# Fitting a nanobody to the helix and strand surface of a PIN domain

The target, a PIN domain-containing protein, posed a problem of mixed chemistry. At the site, a helix and neighbouring strands presented a tryptophan and several aliphatic side chains, alongside glutamates and arginines. A binder to such a surface has to cover nonpolar atoms while leaving charged groups either a partner or access to water.

Target sequence: MSGALVLDSEGLAKAVQRDREVHEWLVAAREADLPVVTSAAVLVEVMHPRINDAALRWTLSRLRVEPVTQALAQSAAALLRAAGLHGHKYAIDAMLCATALQQPGRVTVLTPDVEDVGLLTAGHTRVVAAKV

Starting nanobody sequence: QWQLVESGGGLVQAGGSLRLSCTASGFTLDVYNTGWYRQTAGNEREWVAFIKPFGKIKYADSVKGRFTISRDNAKNTVYLQMNSLKPEDTAVYYCATRRLYSPEIASWGQGTPVTVSS

Here is the predicted structure of the unmutated complex.
């Protein structure tokens, strides 16, 4: 089965916090045998001094953290350019969307920022955003 | 805005079949629990079938084996194939969506009446 569930910073933070709605998304992905994926760039926003380290380690062990390579960064920059967005404000969002676009099949991105993901992935109808 | 439009209801003889369709506009169906409820005269609406974002399906016991729910993501449409219909299936059928954890329905269709005559 192709496809993926992709967590942005809020999606990952809520997974660490055991948010009930994000948990139901993770259960749904497991039932469908879909990988759960995030970007290494997202860790910069999630790993703050007060985070529960054990919960974070447990959460990360259940998903794939994709590296930000030069090629991925260049793809993210192209997404920003096409959307007319500033790199310094939207850089992490763009790297996450580029990561989502590297996944095969239908990709669902968990985010509070459905509009921003929509702009960054405009023209890629196989990528959808779900608000969390 | 968000709209769900049902079609396919009508009058059918017992033992017959109908296929209901529900097309969404303004949002993408496959990120919601999407399915069907029905309401008989004098009763509360009861759930019939749901399909979850990644395809897990649930049916009410009263329709299991007779009804099949499906979703076409390209058409943003969910279907209910109703076979071996009984007079007890007579109801107004509503398409509905909700977020995965929320107990509340986020959007309802207008309803499509189904009458099963003996």
């Amino acid at each position: 089965m192709s496809g993926a569930l992709v967590l942005d910073s809020e999606g990952l933070a809520k997974a660490v916090q055991r948010d009930r709605e994000v948990h139901e998304w993770l259960v749904a992905a497991r039932e469908a045998d879909l990988p759960v994926v995030t970007s290494a760039a997202v860790l910069v926003e999630v790993m703050h001094p007060r985070i529960n380290d054990a919960a974070l380690r447990w959460t990360l062990s259940r998903l794939r953290v994709e590296p930000v390579t030069q090629a991925l960064a260049q793809s993210a920059a192209a997404l920003l350019r096409a959307a007319g967005l500033h790199g310094h404000k939207y850089a992490i969002d763009a790297m996450l969307c580029a990561t989502a676009l590297q996944q095969p099949g239908r990709v669902t991105v968990l985010t509070p920022d459905v509009e921003d993901v929509g702009l960054l992935t405009a023209g890629h109808t196989r990528v959808v955003a779900a608000k969390v | 805005q968000w709209q769900l439009v049902e079609s396919g209801g009508g009058l059918v003889q017992a033992g017959g079949s109908l296929r209901l369709s529900c097309t969404a506009s303004g949002f993408t169906l496959d990120v919601y629990n999407t399915g069907w409820y029905r309401q008989t005269a004098g009763n509360e609406r009861e759930w019939v079938a749901f399909i979850k974002p990644f395809g897990k399906i649930k049916y009410a016991d009263s329709v299991k084996g007779r009804f099949t729910i499906s979703r076409d993501n390209a058409k943003n449409t969910v279907y209910l194939q109703m076979n071996s219909l009984k007079p007890e299936d007579t109801a107004v059928y509503y398409c509905a969506t909700r977020r995965l954890y929320s107990p509340e329905i986020a959007s309802w269709g207008q309803g499509t009446p189904v009458t099963v005559s003996s």

All structures and outcomes here came from computed predictions of the interface, and no affinity was measured. Residues are numbered sequentially along each chain, without an antibody numbering scheme.

In the starting nanobody, CDR1 placed D30 by target R106 and V31 against target W25, V128 and A130, while framework N73 also touched target R106. In CDR2, P53 and F54 met target W25, and K56 paired with target E31. CDR3 residues R99, L100 and Y101 lay along the target helix. Each round mutated the best nanobody so far, called the parent, and was judged against it.

## Round 1: P53->M

With P53->M in CDR2, predicted affinity fell sharply. The proline had rested against target W25, whereas the variant could not be placed reliably on the target. Proline is compact and restricts the backbone, so a long, flexible methionine may have crowded the interface or loosened the loop. The starting design remained the parent.

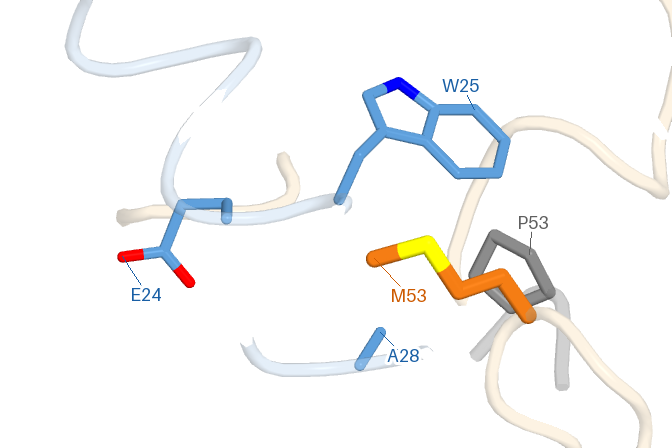
P53->M is shown with the old side chain in gray, the new one in orange, and target E24, W25 and A28 in blue. In every panel, a dashed line is a polar contact in that particular model; only those that persist from model to model count as bonds in the text.

## Round 2: D30->A and F54->V

Combining D30->A in CDR1 with F54->V in CDR2 was predicted to be very harmful, and neither was kept. D30 had formed a salt bridge with target R106, and F54 had nestled among target L5, W25, A28, A29, A32, L34 and T108. No dependable bound arrangement emerged for the variant. A charge and an aromatic ring disappeared together, so this round could not separate their costs.

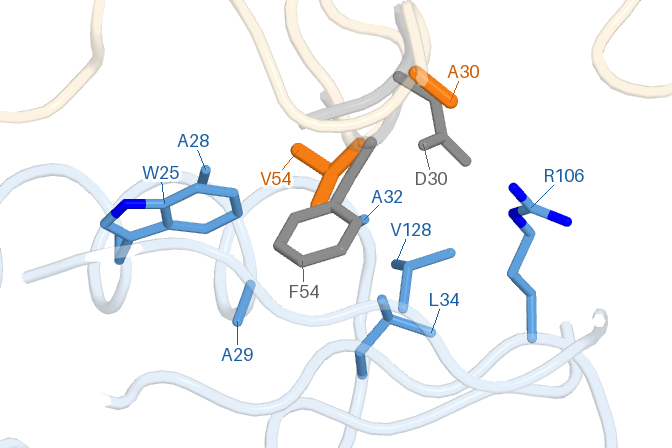
F54->V and D30->A are overlaid on the parent's pose, beside target W25, A28, A29, A32, L34, R106 and V128.

## Round 3: D30->E

Predicted affinity rose with D30->E, and this variant became the parent. Glutamate preserved the salt bridge to target R106 and added packing against both that arginine and target V128. Its extra methylene probably let the side chain lie along the surface while still delivering a negative charge.

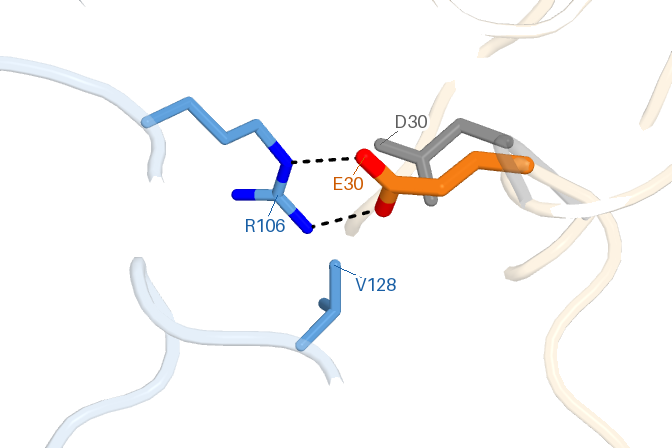
D30->E appears with target R106 and V128.

## Round 4: Y101->K

The CDR3 mutation Y101->K was predicted to be helpful and was carried forward. Tyrosine had hydrogen-bonded to target R20 and lain against R20, E21 and E24. Lysine still touched target R20 and E24, but brought its positive charge near the arginine, which is normally unfavourable. Elsewhere, binder T28 gained contact with target V128, and binder K52 formed a salt bridge with target E24. These indirect gains may have outweighed the repulsion.

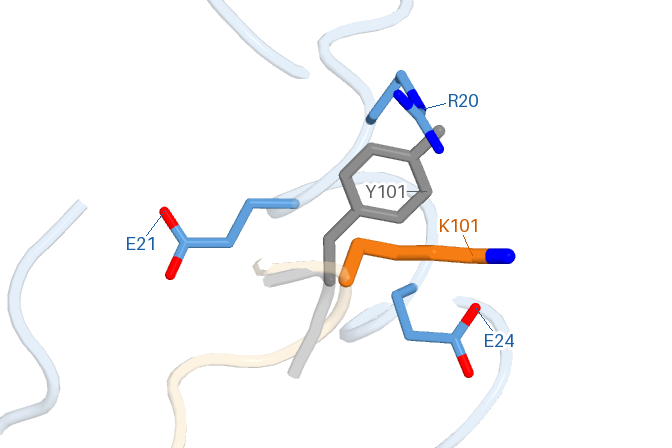
Y101->K is drawn beside target R20, E21 and E24.

## Round 5: E30->Q and V31->R

When E30->Q and V31->R were made together in CDR1, predicted affinity fell steeply, leaving the parent in place. E30 had paired with target R106 and touched V128, while V31 had sat against target W25 and A130. The variant had no convincing docked position. Neutralising the salt bridge or pushing a bulky cation onto nonpolar surface could each have been responsible.

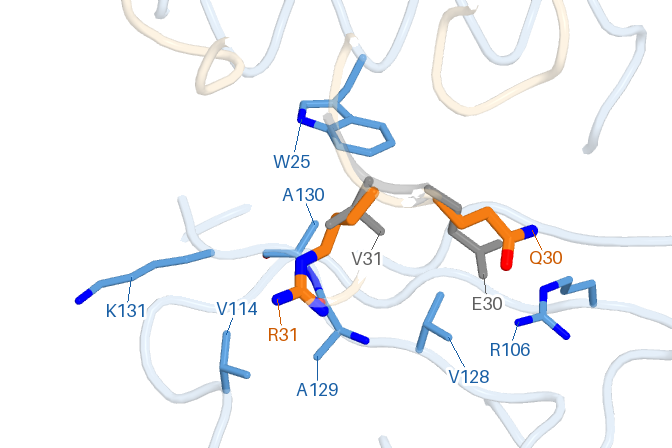
V31->R and E30->Q are superimposed on the parent's pose, with target W25, R106, V114 and V128 through K131.

## Round 6: F54->V

On its own, F54->V was predicted to be severely harmful and was discarded. The phenylalanine had spanned the target's nonpolar patch, from helix residues such as W25 and A28 to strand residues L5 and T108. With valine, the modelled complex became unreliable, presumably because so short a side chain could not fill that space. This mutation could have sufficed for the loss in round 2, though that did not show D30->A to be harmless.

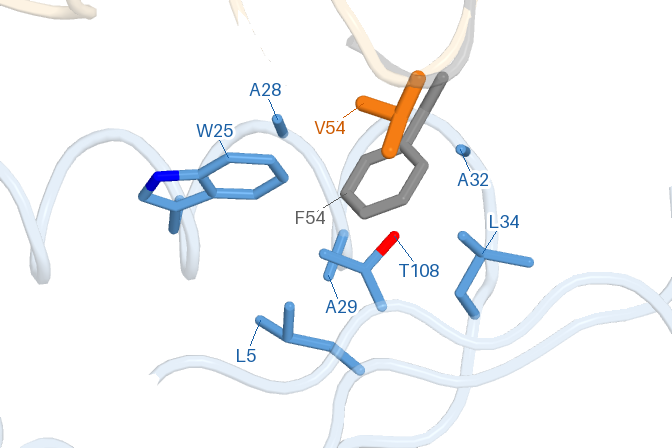
F54->V is shown among target L5, W25, A28, A29, A32, L34 and T108.

## Round 7: L100->Y and A106->L

The CDR3 pair L100->Y and A106->L brought a large fall in predicted affinity and was dropped. Tyrosine touched target E24 and W25, as leucine had, and binder position 106 made no consistent target contact in either form. However, binder K52 lost its salt bridge to target E24, and binder K101 lost contact with target R20. The larger residues may have shifted the loop, but neither could be blamed individually.

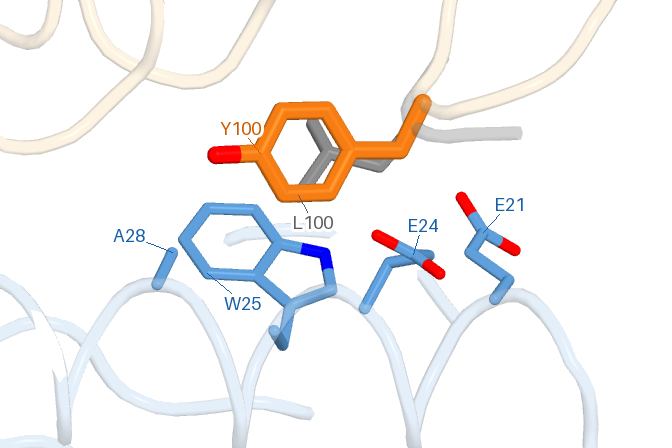
L100->Y appears alongside target E21, E24, W25 and A28.

## Round 8: V31->F

After V31->F, predicted affinity fell far below that of the parent, which was retained. The ring kept valine's contacts with target W25 and A130 and also reached V128 and A129. Meanwhile, binder T28 and E30 both lost touch with target V128, and the bridge from binder K52 to target E24 disappeared. The larger side chain seemed to win its contacts at its neighbours' expense.

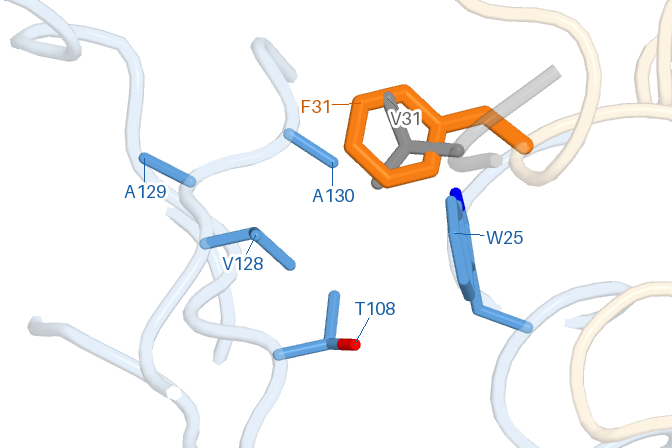
V31->F is drawn with target W25, T108, V128, A129 and A130.

## Round 9: R99->K

R99->K in CDR3 was predicted to be strongly harmful, so arginine stayed. It had packed against target E21, formed a salt bridge with it, and hydrogen-bonded to the backbone of target K131. Lysine kept only the salt bridge. Binder K52 and K101 also lost their contacts with target E24 and R20, respectively. Arginine's broad guanidinium group probably linked helix and strand in a way that a single amino group could not.

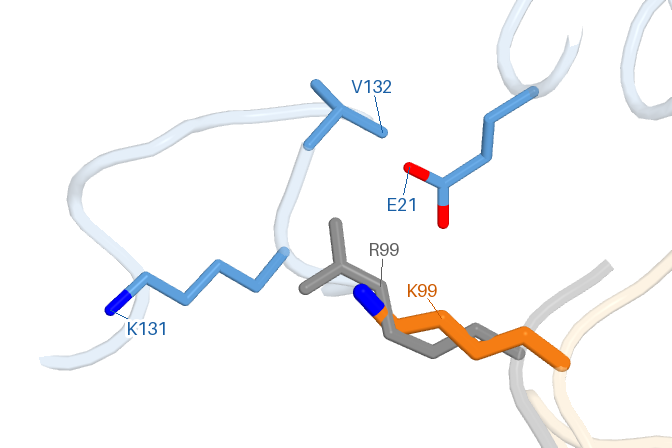
R99->K is shown near target E21, K131 and V132.

## Round 10: P53->L

A steep fall in predicted affinity followed P53->L, which was not adopted. Leucine maintained the contact with target W25 and added A28, while binder L100 and K101 picked up target E21. In exchange, binder T28, K52 and F54 parted from target V128, E24 and T108, respectively. Together with round 1, this suggested that proline's small size or rigidity helped seat the surrounding residues.

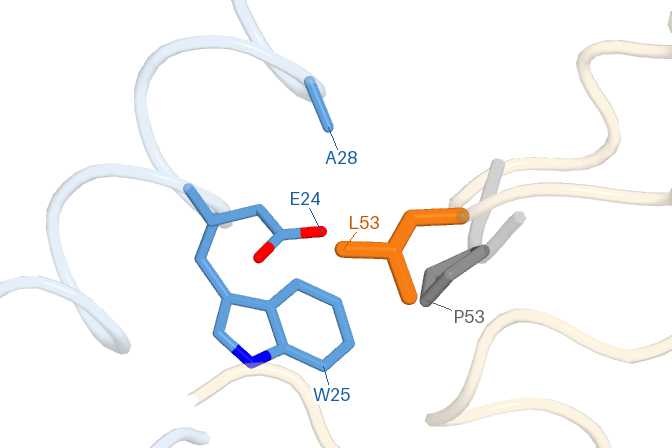
P53->L appears next to target E24, W25 and A28.

## Round 11: T28->P and K101->G

Making T28->P in CDR1 together with K101->G in CDR3 raised predicted affinity, and both passed into the new parent. Proline touched target V128, as threonine had. Glycine only grazed target R20 and E24, removing lysine's packing but also its positive charge beside the arginine. Binder V31 regained target V128, while binder K52 lost its bridge to target E24. Relief of repulsion and a stiffer CDR1 were both plausible causes, and the pair left the credit unresolved.

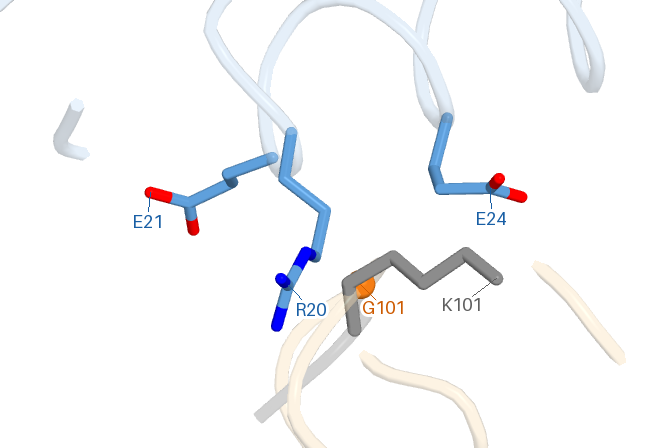
K101->G is shown with target R20, E21 and E24.

## Round 12: F54->V

Repeated in the new parent, F54->V again made predicted affinity fall drastically and was rejected. Phenylalanine had still occupied the nonpolar patch around target W25, and the valine variant again lacked a trustworthy placement. The changes at binder positions 28 and 101 evidently had not made the ring dispensable.

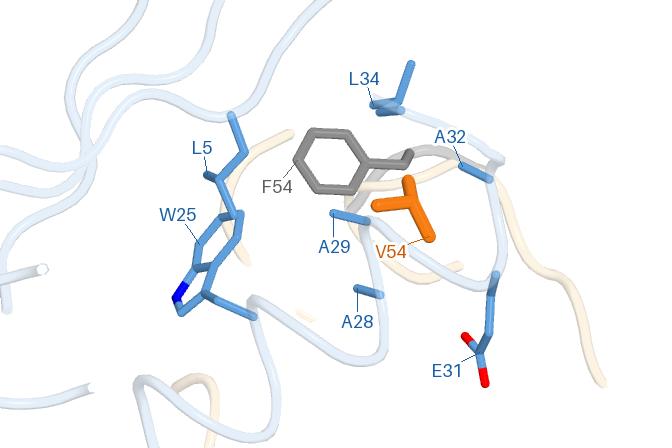
F54->V is laid onto the parent's pose, among target L5, W25, A28, A29, E31, A32 and L34.

## Round 13: V31->T

V31->T was predicted to be harmless but offered no clear gain, so the parent kept valine. Threonine touched the same target residues, W25, V128 and A130. Both side chains are small and beta-branched, which suggested that shape mattered more here than being entirely nonpolar.

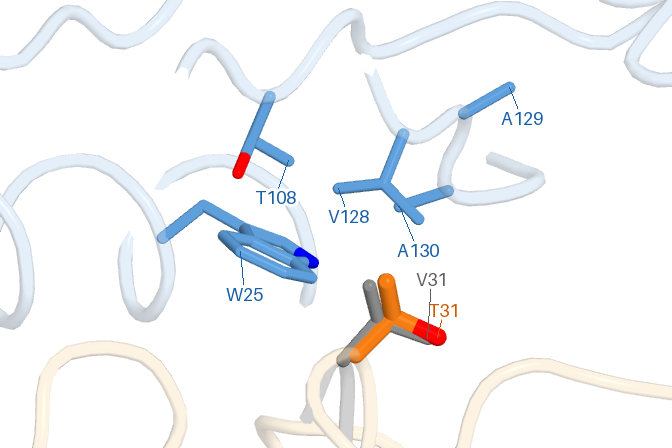
V31->T is drawn beside target W25, T108, V128, A129 and A130.

## Round 14: G101->L

Predicted affinity fell with G101->L, and glycine was retained. Leucine restored packing on target R20 and E24, but binder K52 lost the salt bridge that it made with target E31 in this parent. Because leucine is uncharged, like-charge repulsion could not explain this loss. A bulky nonpolar group may simply have suited this charged stretch of helix poorly.

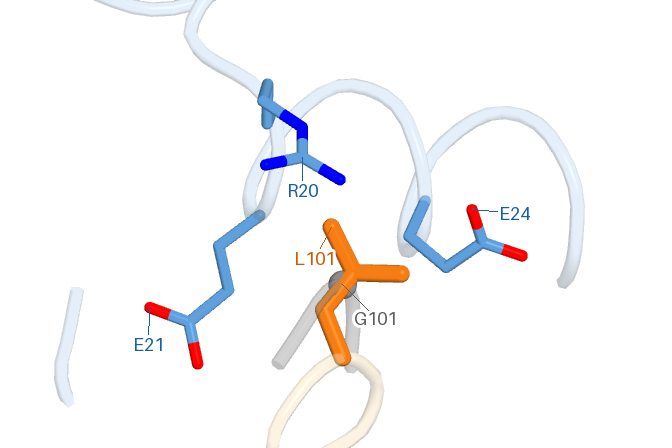
G101->L appears with target R20, E21 and E24.

## Round 15: V31->F and K56->H

Together, V31->F and the CDR2 mutation K56->H were predicted to be harmful, and the parent stood. F31 again reached target A129, while binder P28 and E30 lost target V128. Histidine touched target E31 without lysine's salt bridge. Binder F54 also lost target A32, although the backbone of binder G101 gained a hydrogen bond to target E24. The fall was smaller than in round 8, but the parents differed, so histidine could not be credited with softening it.

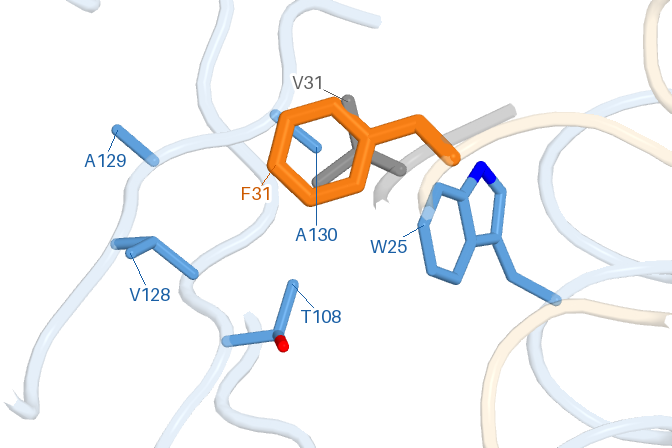
V31->F is shown against target W25, T108, V128, A129 and A130.

## Round 16: F54->W

F54->W lowered predicted affinity and was set aside. Tryptophan kept most of phenylalanine's contacts, giving up target T108 and reaching target M1. The penalty was milder than with valine, consistent with a patch that suited an aromatic ring but fitted phenyl better than the larger indole.

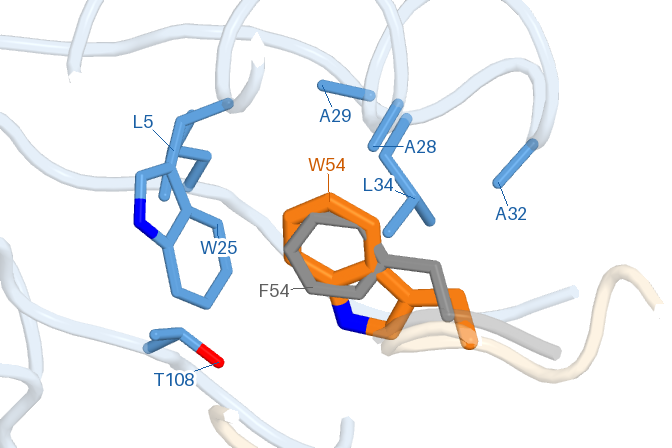
F54->W is drawn among target L5, W25, A28, A29, A32, L34 and T108.

## Round 17: K56->R

With K56->R, predicted affinity held about level, and lysine stayed. Arginine reproduced both the packing and the salt bridge with target E31. Unlike binder position 99, this position appeared to be served equally by either long, positive side chain.

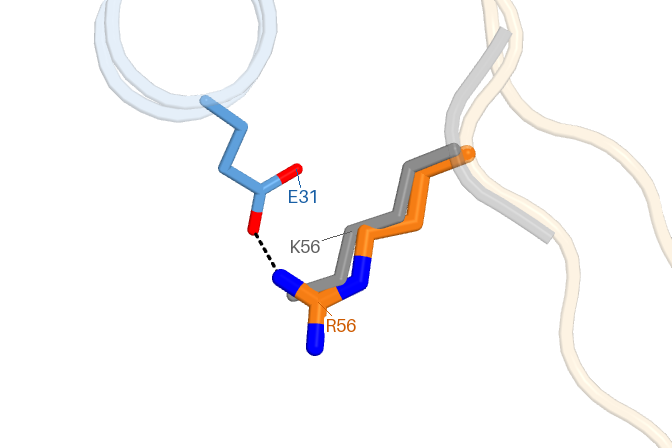
K56->R appears beside target E31.

## The final design and what the target wants

The best design was the parent established in round 11, which differed from the start by T28->P, D30->E and Y101->G. Its predicted affinity was far higher than the start's, and its interface was modelled with confidence.

Final nanobody sequence: QWQLVESGGGLVQAGGSLRLSCTASGFPLEVYNTGWYRQTAGNEREWVAFIKPFGKIKYADSVKGRFTISRDNAKNTVYLQMNSLKPEDTAVYYCATRRLGSPEIASWGQGTPVTVSS

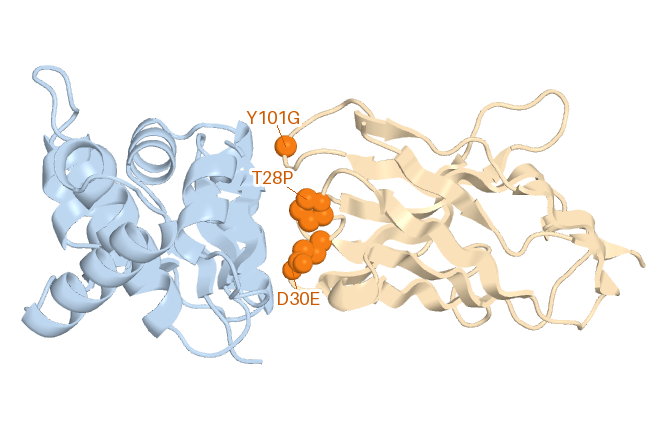
The whole final complex is shown with the target in pale blue, the binder in pale orange, and side chains that differ from the start as orange spheres.

The predictions favoured a closely fitted centre around target W25, built from phenylalanine at binder position 54, proline at 53, and a small branched valine or threonine at 31. Binder L100 also covered this tryptophan, though it was never varied alone.

Around that centre, they favoured charges with suitable reach and shape: glutamate at binder position 30 for target R106, arginine at 99 for target E21 and the K131 backbone, and lysine or arginine at 56 for target E31, which binder K52 also engaged. Proline at binder position 28 and glycine at 101 were favoured as a pair.

The binder changes to avoid, by these predictions, were shrinking or enlarging F54, replacing P53 with a longer side chain, adding bulk at 31 or 101, and exchanging R99 for lysine. Extra contacts at one position were a poor guide when they came with lost contacts elsewhere.